Mutating a minibinder against a bacterial dCMP deaminase family protein

The target is a bacterial dCMP deaminase family protein.

Target sequence: MTKKIDRISWDEYFYNLVHLVSMRSACLRRAVGAMIVRNHQILASGYNGPPAGHPHPEELGGCEREIEGIKSGERLELCICLHAEQNALLQCARNGVSVEGAEIYVTVFPCPICARMIANSGIKKVKVFGSYPGEDRSRKVLENVGIKVELLDVTGFRTPLAGPEGWETELEKFKK

Starting binder, 69 residues: SPEGNSPEEQRAIRRYYDHFRAQAALLEELLALVKAQGADRGPNREDIELIEERLREARERIAEFAALM

Computed backbone of the complex, before any changes:
């Protein structure tokens, strides 16, 4: 039986939403997004950034390490930004929303700290887009507690949020 | 004008229309999420205004391509 409507899959849908979320990132080094979903309902989202109400690093003339004169690569624990996964989990906690049985979509594979937090949260699946994880320790933590780790093949995913290339030129062509 | 566009061109027009319809739908979902998240990283007037601006732009594109169908 053939459907006539060309609907994007749930994974493609959340791929687009989580990348849109990551574009809000306050971290100048890497934009990361996370989205917690259960039964195709969004429970929370997060991007890496400072605590709510704190000035963004951009507003302070750079990250706290640079402001305090700390050399590049040193004292990484002084970064004011929380990870996207942390912010998403904390949003659920703040709102009284359980993540038991949920899935988490992430634009970058979780670091070991976030992996342990996810492992204890009740999340059952981690979905990561397009790249192999660089964190064997994180993968092992998740798998040892029975959390499924899926590396989603994004070949052929459309990106509606970016607009189709050349649409302005094509629009003018079609108007004639 | 629809009279001047070939069947292939009409299929392309539909594809662009569908693209911007999908874009608008995703922006609407994100807007609802931002409004629902509460006082911390949730609703922020600047975030809401940005999403609403992008949504207006997407709706303008939808209307432009719809007029060609």
């Amino acid at each position: 039986m053939t459907k006539k409507i060309d609907r994007i899959s749930w994974d493609e849908y959340f791929y687009n939403l989580v990348h849109l979320v990551s574009m809000r990132s306050a971290c100048l080094r890497r934009a990361v997004g996370a989205m917690i979903v259960r039964n195709h309902q969004i429970l929370a989202s997060g991007y890496n950034g400072p605590p709510a109400g704190h000035p963004h690093p951009e507003e302070l003339g750079g990250c706290e390490r640079e402001i305090e004169g700390i050399k590049s690569g040193e004292r990484l624990e002084l970064c004011i930004c929380l990870h996207a996964e942390q912010n998403a989990l904390l949003q659920c906690a703040r709102n009284g929303v359980s993540v038991e049985g949920a899935e988490i979509y992430v634009t970058v594979f979780p670091c070991p700290i976030c992996a342990r937090m996810i492992a204890n949260s009740g999340i059952k699946k981690v979905k990561v887009f397009g790249s192999y994880p660089g964190e064997d320790r994180s993968r092992k933590v998740l798998e040892n507690v029975g959390i499924k780790v899926e590396l989603l093949d994004v070949t052929g995913f459309r990106t509606p949020l970016a607009g189709p290339e050349g649409w302005e030129t094509e629009l003018e062509k079609f108007k004639k | 004008s629809p009279e001047g566009n070939s069947p292939e061109e009409q299929r392309a027009i539909r594809r662009y229309y569908d693209h911007f319809r999908a874009q608008a739908a995703l922006l609407e979902e994100l807007l609802a999420l931002v409004k629902a998240q509460g006082a911390d990283r949730g609703p922020n007037r600047e975030d809401i205004e940005l999403i609403e601006e992008r949504l207006r732009e997407a709706r303008e594109r939808i209307a432009e391509f719809a007029a060609l169908m």

All structures and binding effects here are computed, not measured.

First, L33M/R41Y: this mutant improves predicted affinity and becomes the current lead. The starting binder has no reliable docking position, whereas now M33, on helix 1, rests against target I42 and loop residue Y41 against target R94. Either new contact could be helping it settle.

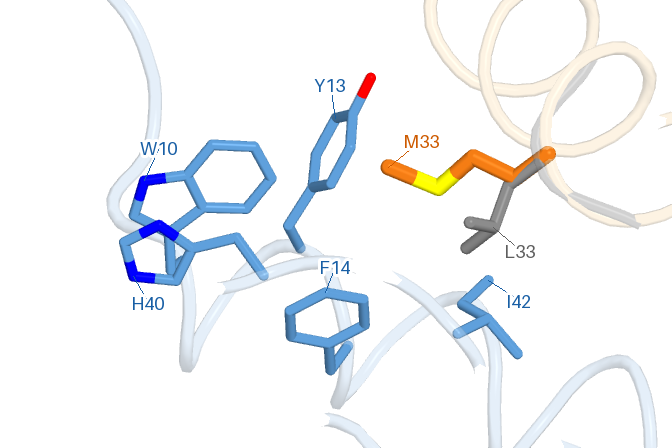
L33M with the old binder laid onto the new pose, showing the old side chain in gray, the new in orange, and target W10, Y13, H40 and I42 in blue. In every panel, a dashed line is a polar contact in that particular model; the text counts only contacts that most of the models share.

Between the current lead and E9I/Q23V/E29L, the better predicted binder is the lead. In it, these helix 1 residues respectively touch target F174, hydrogen-bond to the target's P160 and L161 backbone, and hydrogen-bond to target Y13. The aliphatic replacements cannot make those bonds, which may be why the mutant no longer docks convincingly.

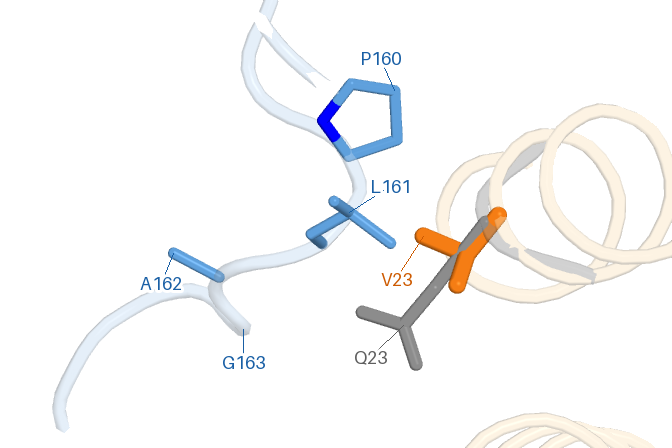
Q23V, laid onto the earlier pose, beside target P160 to G163.

For modelled binding, Y16F/M33T is detrimental. Y16, on helix 1, had been lying against target P164, W167, E170 and F174, and M33 against target I42. Phenylalanine drops a hydroxyl, while threonine is shorter and less suited to a helix. The mutant's placement is too uncertain to say which matters.

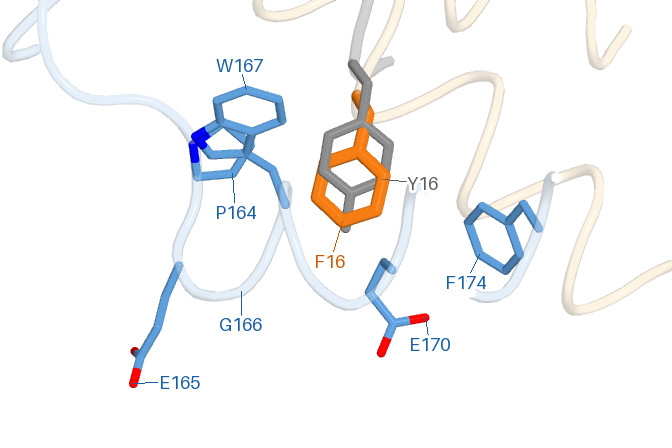
Y16F near target P164, W167, E170 and F174.

Honestly, N5F/D47M/R54Y looks like a big improvement in predicted binding, and it becomes the current lead. The binder shifts. Its loop residue F5 packs against target F174, which asparagine only grazed. On helix 2, M47 meets target L17, where aspartate had little contact, and Y54 trades arginine's bond to the target L161 backbone for packing on target L20 and M23. Binder L27 also reaches target L20. Better coverage of hydrophobic surface is the likely reason, though no single replacement can claim it.

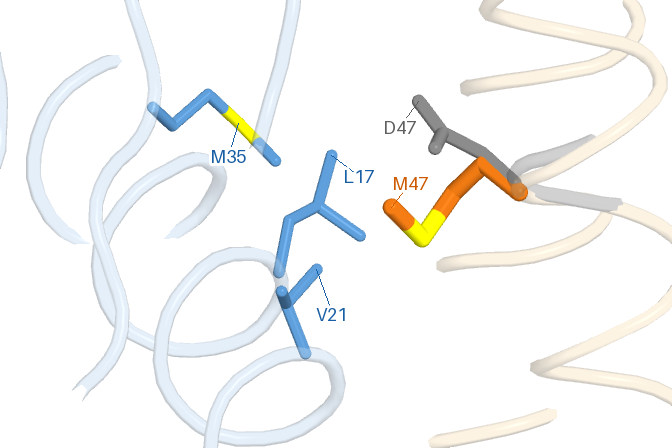
D47M, with the old binder laid onto the new pose, near target L17, V21 and M35.

Next comes S1N/H19W, and the computed outcome is essentially no change. The binder's first residue hardly engages the target either way. On helix 1, W19 gives up histidine's hydrogen bond to the target A162 backbone but lies against target G163 and P164, perhaps an even trade.

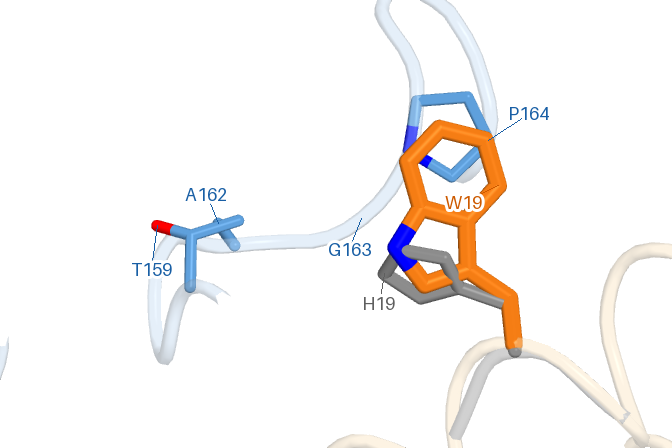
H19W beside target A162, G163 and P164.

The modelled interface of Y16K/E64D is likely about as good as the current lead's. K16 loses target F174 but keeps P164 and W167, and turns the hydrogen bond with target E170 into a salt bridge. On helix 2, the shorter D64 still pairs with target K175, so both acidic and basic partners remain satisfied.

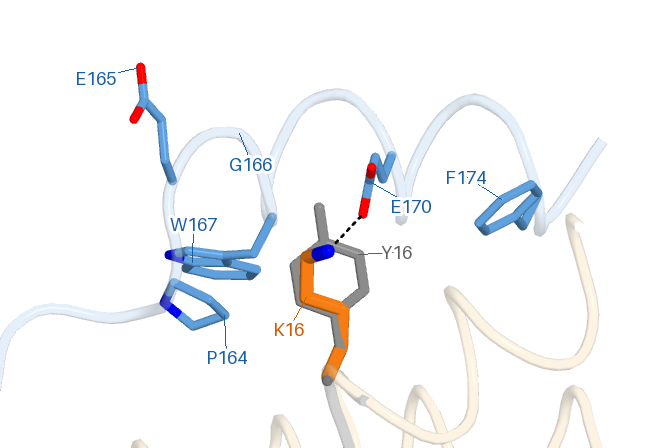
Y16K near target P164, W167 and E170.

As for F20R/F65L, it leaves predicted affinity roughly as is. Binder R20 lets go of target G163 and P164 but stays on W167 and pairs with E168. L65, on helix 2, keeps target L171 and loses W167. The new salt bridge may offset the reduced packing.

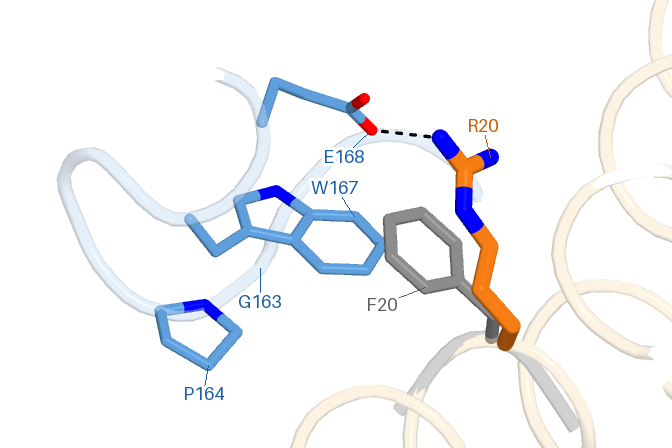
F20R near target G163, P164, W167 and E168.

Of the current lead and E9F/Y16A/P43S, the lead is predicted to bind far better. F9 still touches target F174, but A16 retains only W167 from tyrosine's broad patch. S43, at the start of helix 2, barely reaches target I42, where proline packed. Binder F5 and I13 also come off target F174, so both ends of the interface seem to loosen.

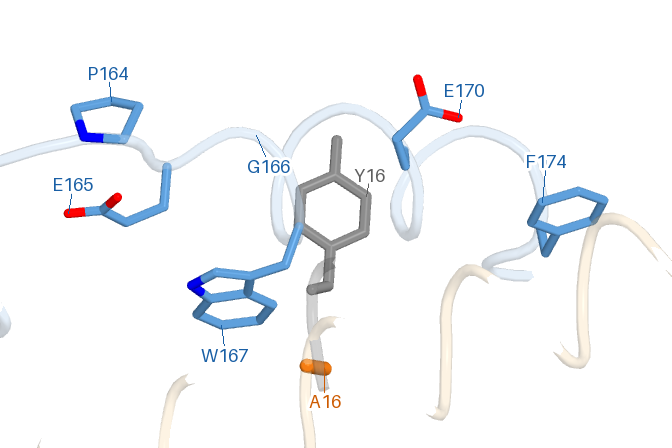
Y16A near target P164, W167, E170 and F174.

For computed binding, S1D/Y54E is about neutral. D1 makes no lasting contact, and binder E54 loses target M23 while keeping L20, presumably through the nonpolar part of its side chain. The ring at 54 therefore appears dispensable.

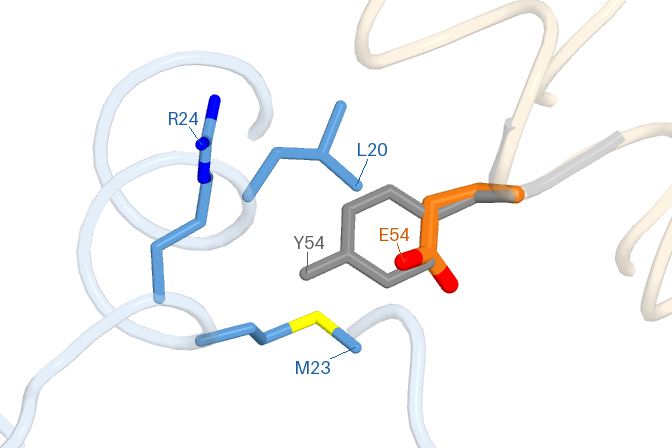
Y54E beside target L20, M23 and R24.

M47Y/I51Y looks like a long step backward in the model. Binder Y47 moves from target L17 to V21, and Y51 spreads over target L17 and L20. Meanwhile binder L27 loses target L20, and E29 its salt bridge with target R158. My inference is that two bulky rings on helix 2 crowd this helical face and displace helix 1.

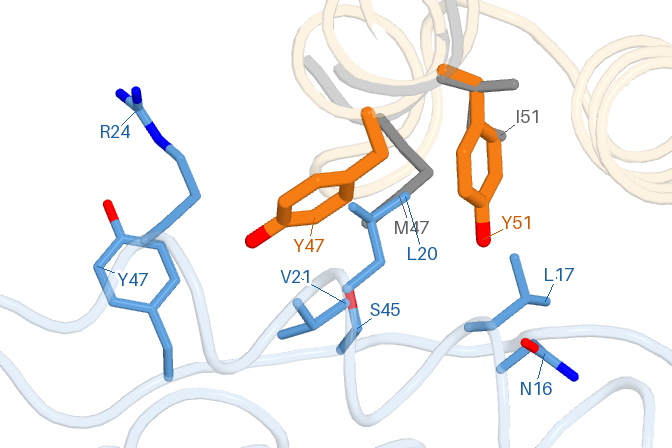
M47Y/I51Y, with the old binder laid onto the new pose, near target L17, L20 and V21.

With Y41E/N44D, the predicted outcome is a decline. In the current lead, binder Y41 hydrogen-bonds to the backbone of target I42, while E41 holds on to nothing. Binder position 44 only skims the target before and after, so losing the tyrosine is the likelier cause, though the added negative charge could contribute.

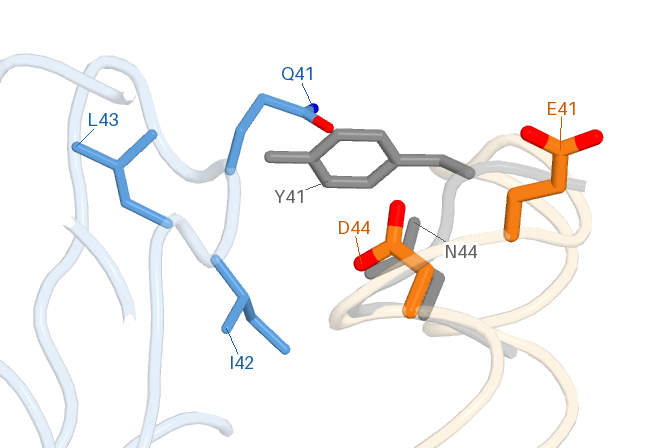
Y41E/N44D beside target Q41, I42 and L43.

The interface of Q23R/L68F is expected to roughly match the current lead's. Binder R23 extends glutamine's backbone bonding from target L161 to P160 and G163. F68, ending helix 2, adds target L171 and K175 to its F174 contact. Binder F20 slips off target G163 and P164, however, possibly cancelling the gains.

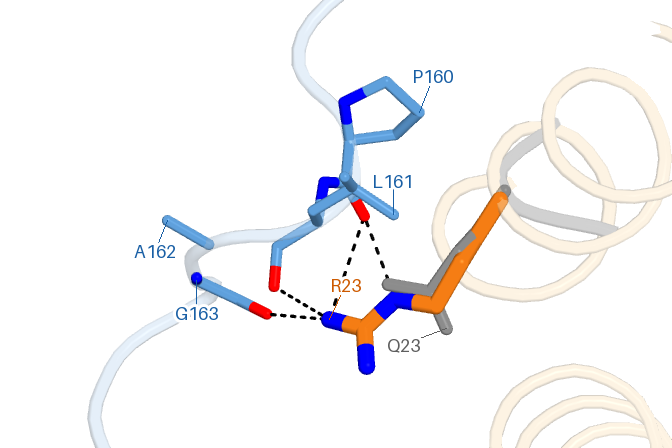
Q23R along target P160 to G163.

E9H/Y16L/E29I leaves modelled affinity about where it was. Binder H9 stays on target F174, L16 keeps only target P164, and I29 swaps the salt bridge with target R158 for contact with D6. Binder L30 picks up target L17. Evidently neither the tyrosine nor that salt bridge is indispensable.

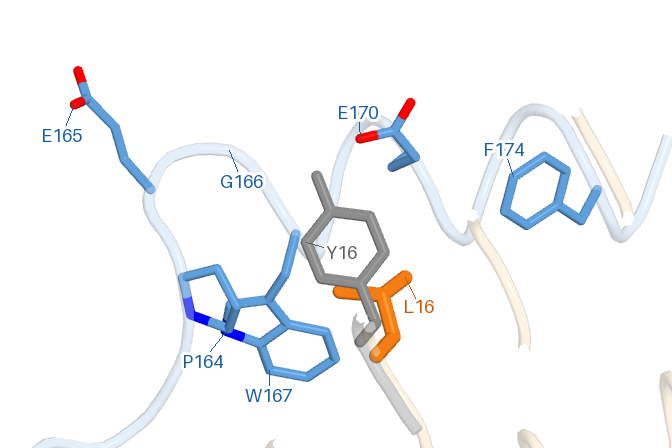
Y16L near target P164, W167, E170 and F174.

Between the current lead and Q23Y/L27F/E53N, neither is clearly the better predicted binder. Y23 moves its backbone bonding from target L161 to A162 and G163, and F27 keeps target L20 while exchanging L161 for P160. N53, on helix 2, forfeits a salt bridge with target R24. The target loop seems to accept several arrangements.

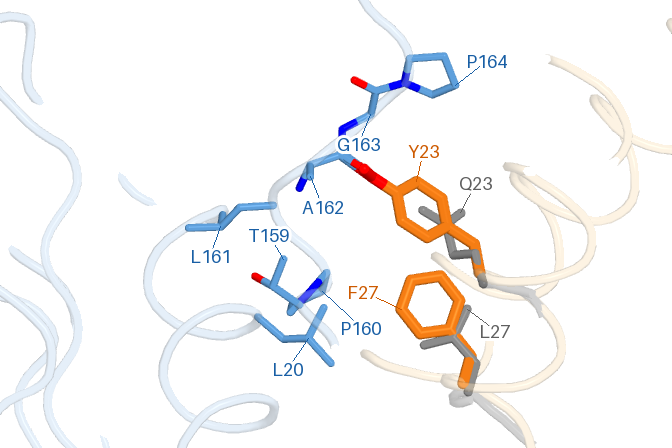
Q23Y/L27F near target L20 and P160 to G163.

For predicted binding, F5G/L30D/Y54E is detrimental. Binder G5 has no side chain to offer target F174, D30 loses leucine's packing on target Y13 and N16, and E54 barely reaches target L20 and M23. Since Y54E was tolerated earlier, suspicion falls on the other two, especially a charge facing largely hydrophobic surface.

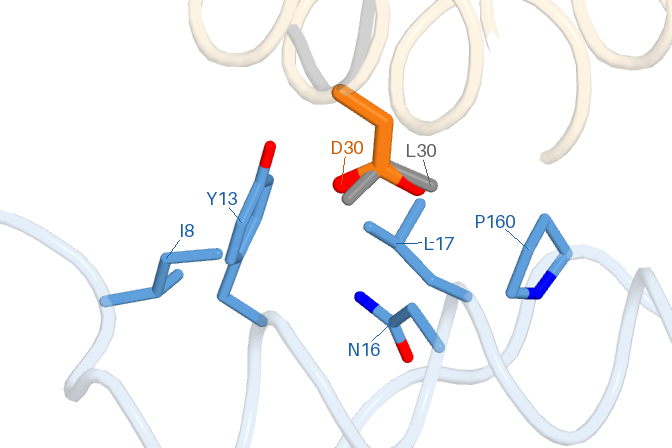
L30D near target I8, Y13, N16, L17 and P160.

Honestly, P43R/Y54L/E64L looks like a major setback for computed binding. Binder R43 gains a backbone hydrogen bond with target I42 and touches L43, but Y41 loses its own bond to I42, and V34 leaves target L17. Binder L54 preserves tyrosine's contacts, while L64 cannot pair with target K175. The disturbed connecting loop and the lost salt bridge are both plausible costs.

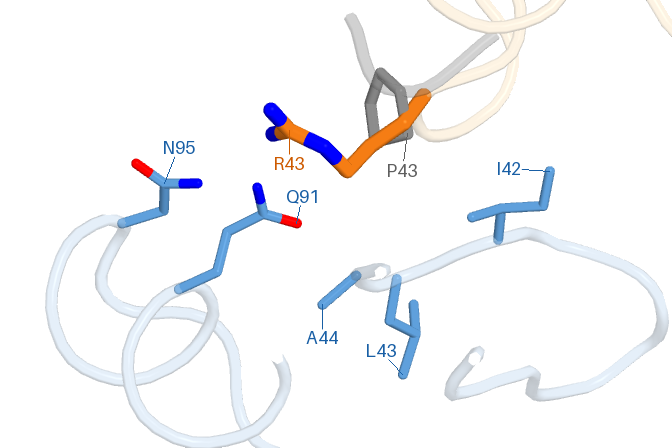
P43R near target I42, L43 and Q91.

The binder next gets H19F/Q23Y/Y54L, with no real change in predicted binding. F19 lies along target A162 to P164 and Y23 against target P160, both without the earlier backbone bonds, so packing may be substituting for them. Binder L54 scarcely touches target L20 and M23, again suggesting a forgiving position.

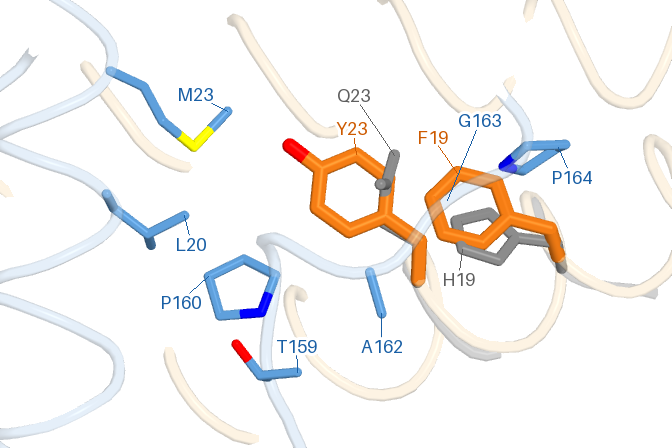
H19F/Q23Y near target P160, A162, G163 and P164.

The modelled interface of P43M/R61D is likely worse than the current lead's. Binder M43 stays on target I42 and adds a backbone bond. D61, on helix 2, leaves target W167 for a salt bridge with K175, and binder H19 and F20 come off target P164. That lost packing, or the loss of proline's rigidity, may outweigh the new bonds.

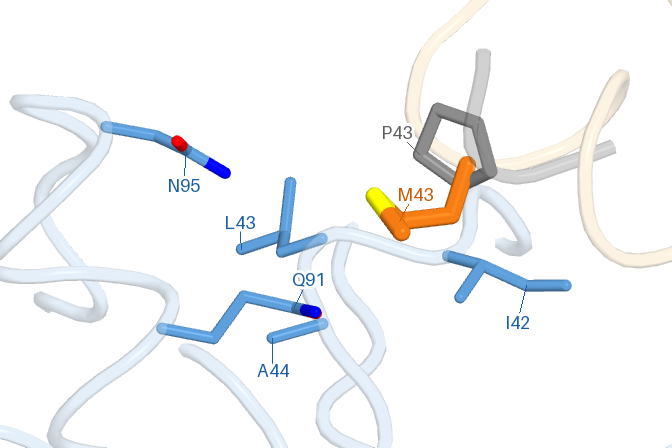
P43M near target I42, L43 and Q91.

The best design overall carries L33M/R41Y and N5F/D47M/R54Y, and is predicted to bind far better than the start, with a confidently modelled interface.

Final binder: SPEGFSPEEQRAIRRYYDHFRAQAALLEELLAMVKAQGADYGPNREMIELIEEYLREARERIAEFAALM

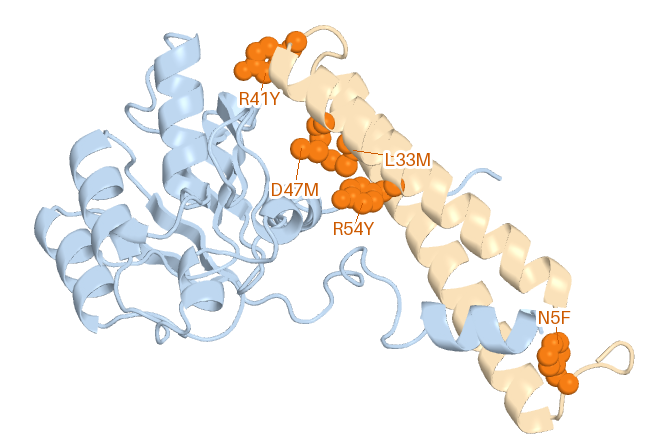
The final complex, with the target pale blue, the binder pale orange and side chains that differ from the start as orange spheres.

So what does this target want? The predictions favor hydrophobic coverage of two regions. Its helical face around Y13, L17 and L20 takes aliphatic side chains at binder positions 27, 30, 33, 34, 47, 50 and 51, although 27 also accepts phenylalanine. Its P164, W167, L171 and F174 patch takes aromatic or long side chains at binder 5, 16, 20, 61, 65 and 68. Between them, binder 19 and 23 meet the target's P160 to P164 loop with either hydrogen-bond donors or rings.

The models also favor keeping binder Y41 and P43 beside target I42, and an acid at binder 64 opposite target K175. Every mutant replacing P43 fares worse, though each has other replacements too. Binder positions 1 and 54 are permissive, and the salt bridges from 29 and 53 appear optional.

With the same caution about combined replacements, the predictions argue against paired tyrosines at binder 47 and 51, acids at 30, 41 or 61, and stripping 5 or 16 down to glycine or alanine.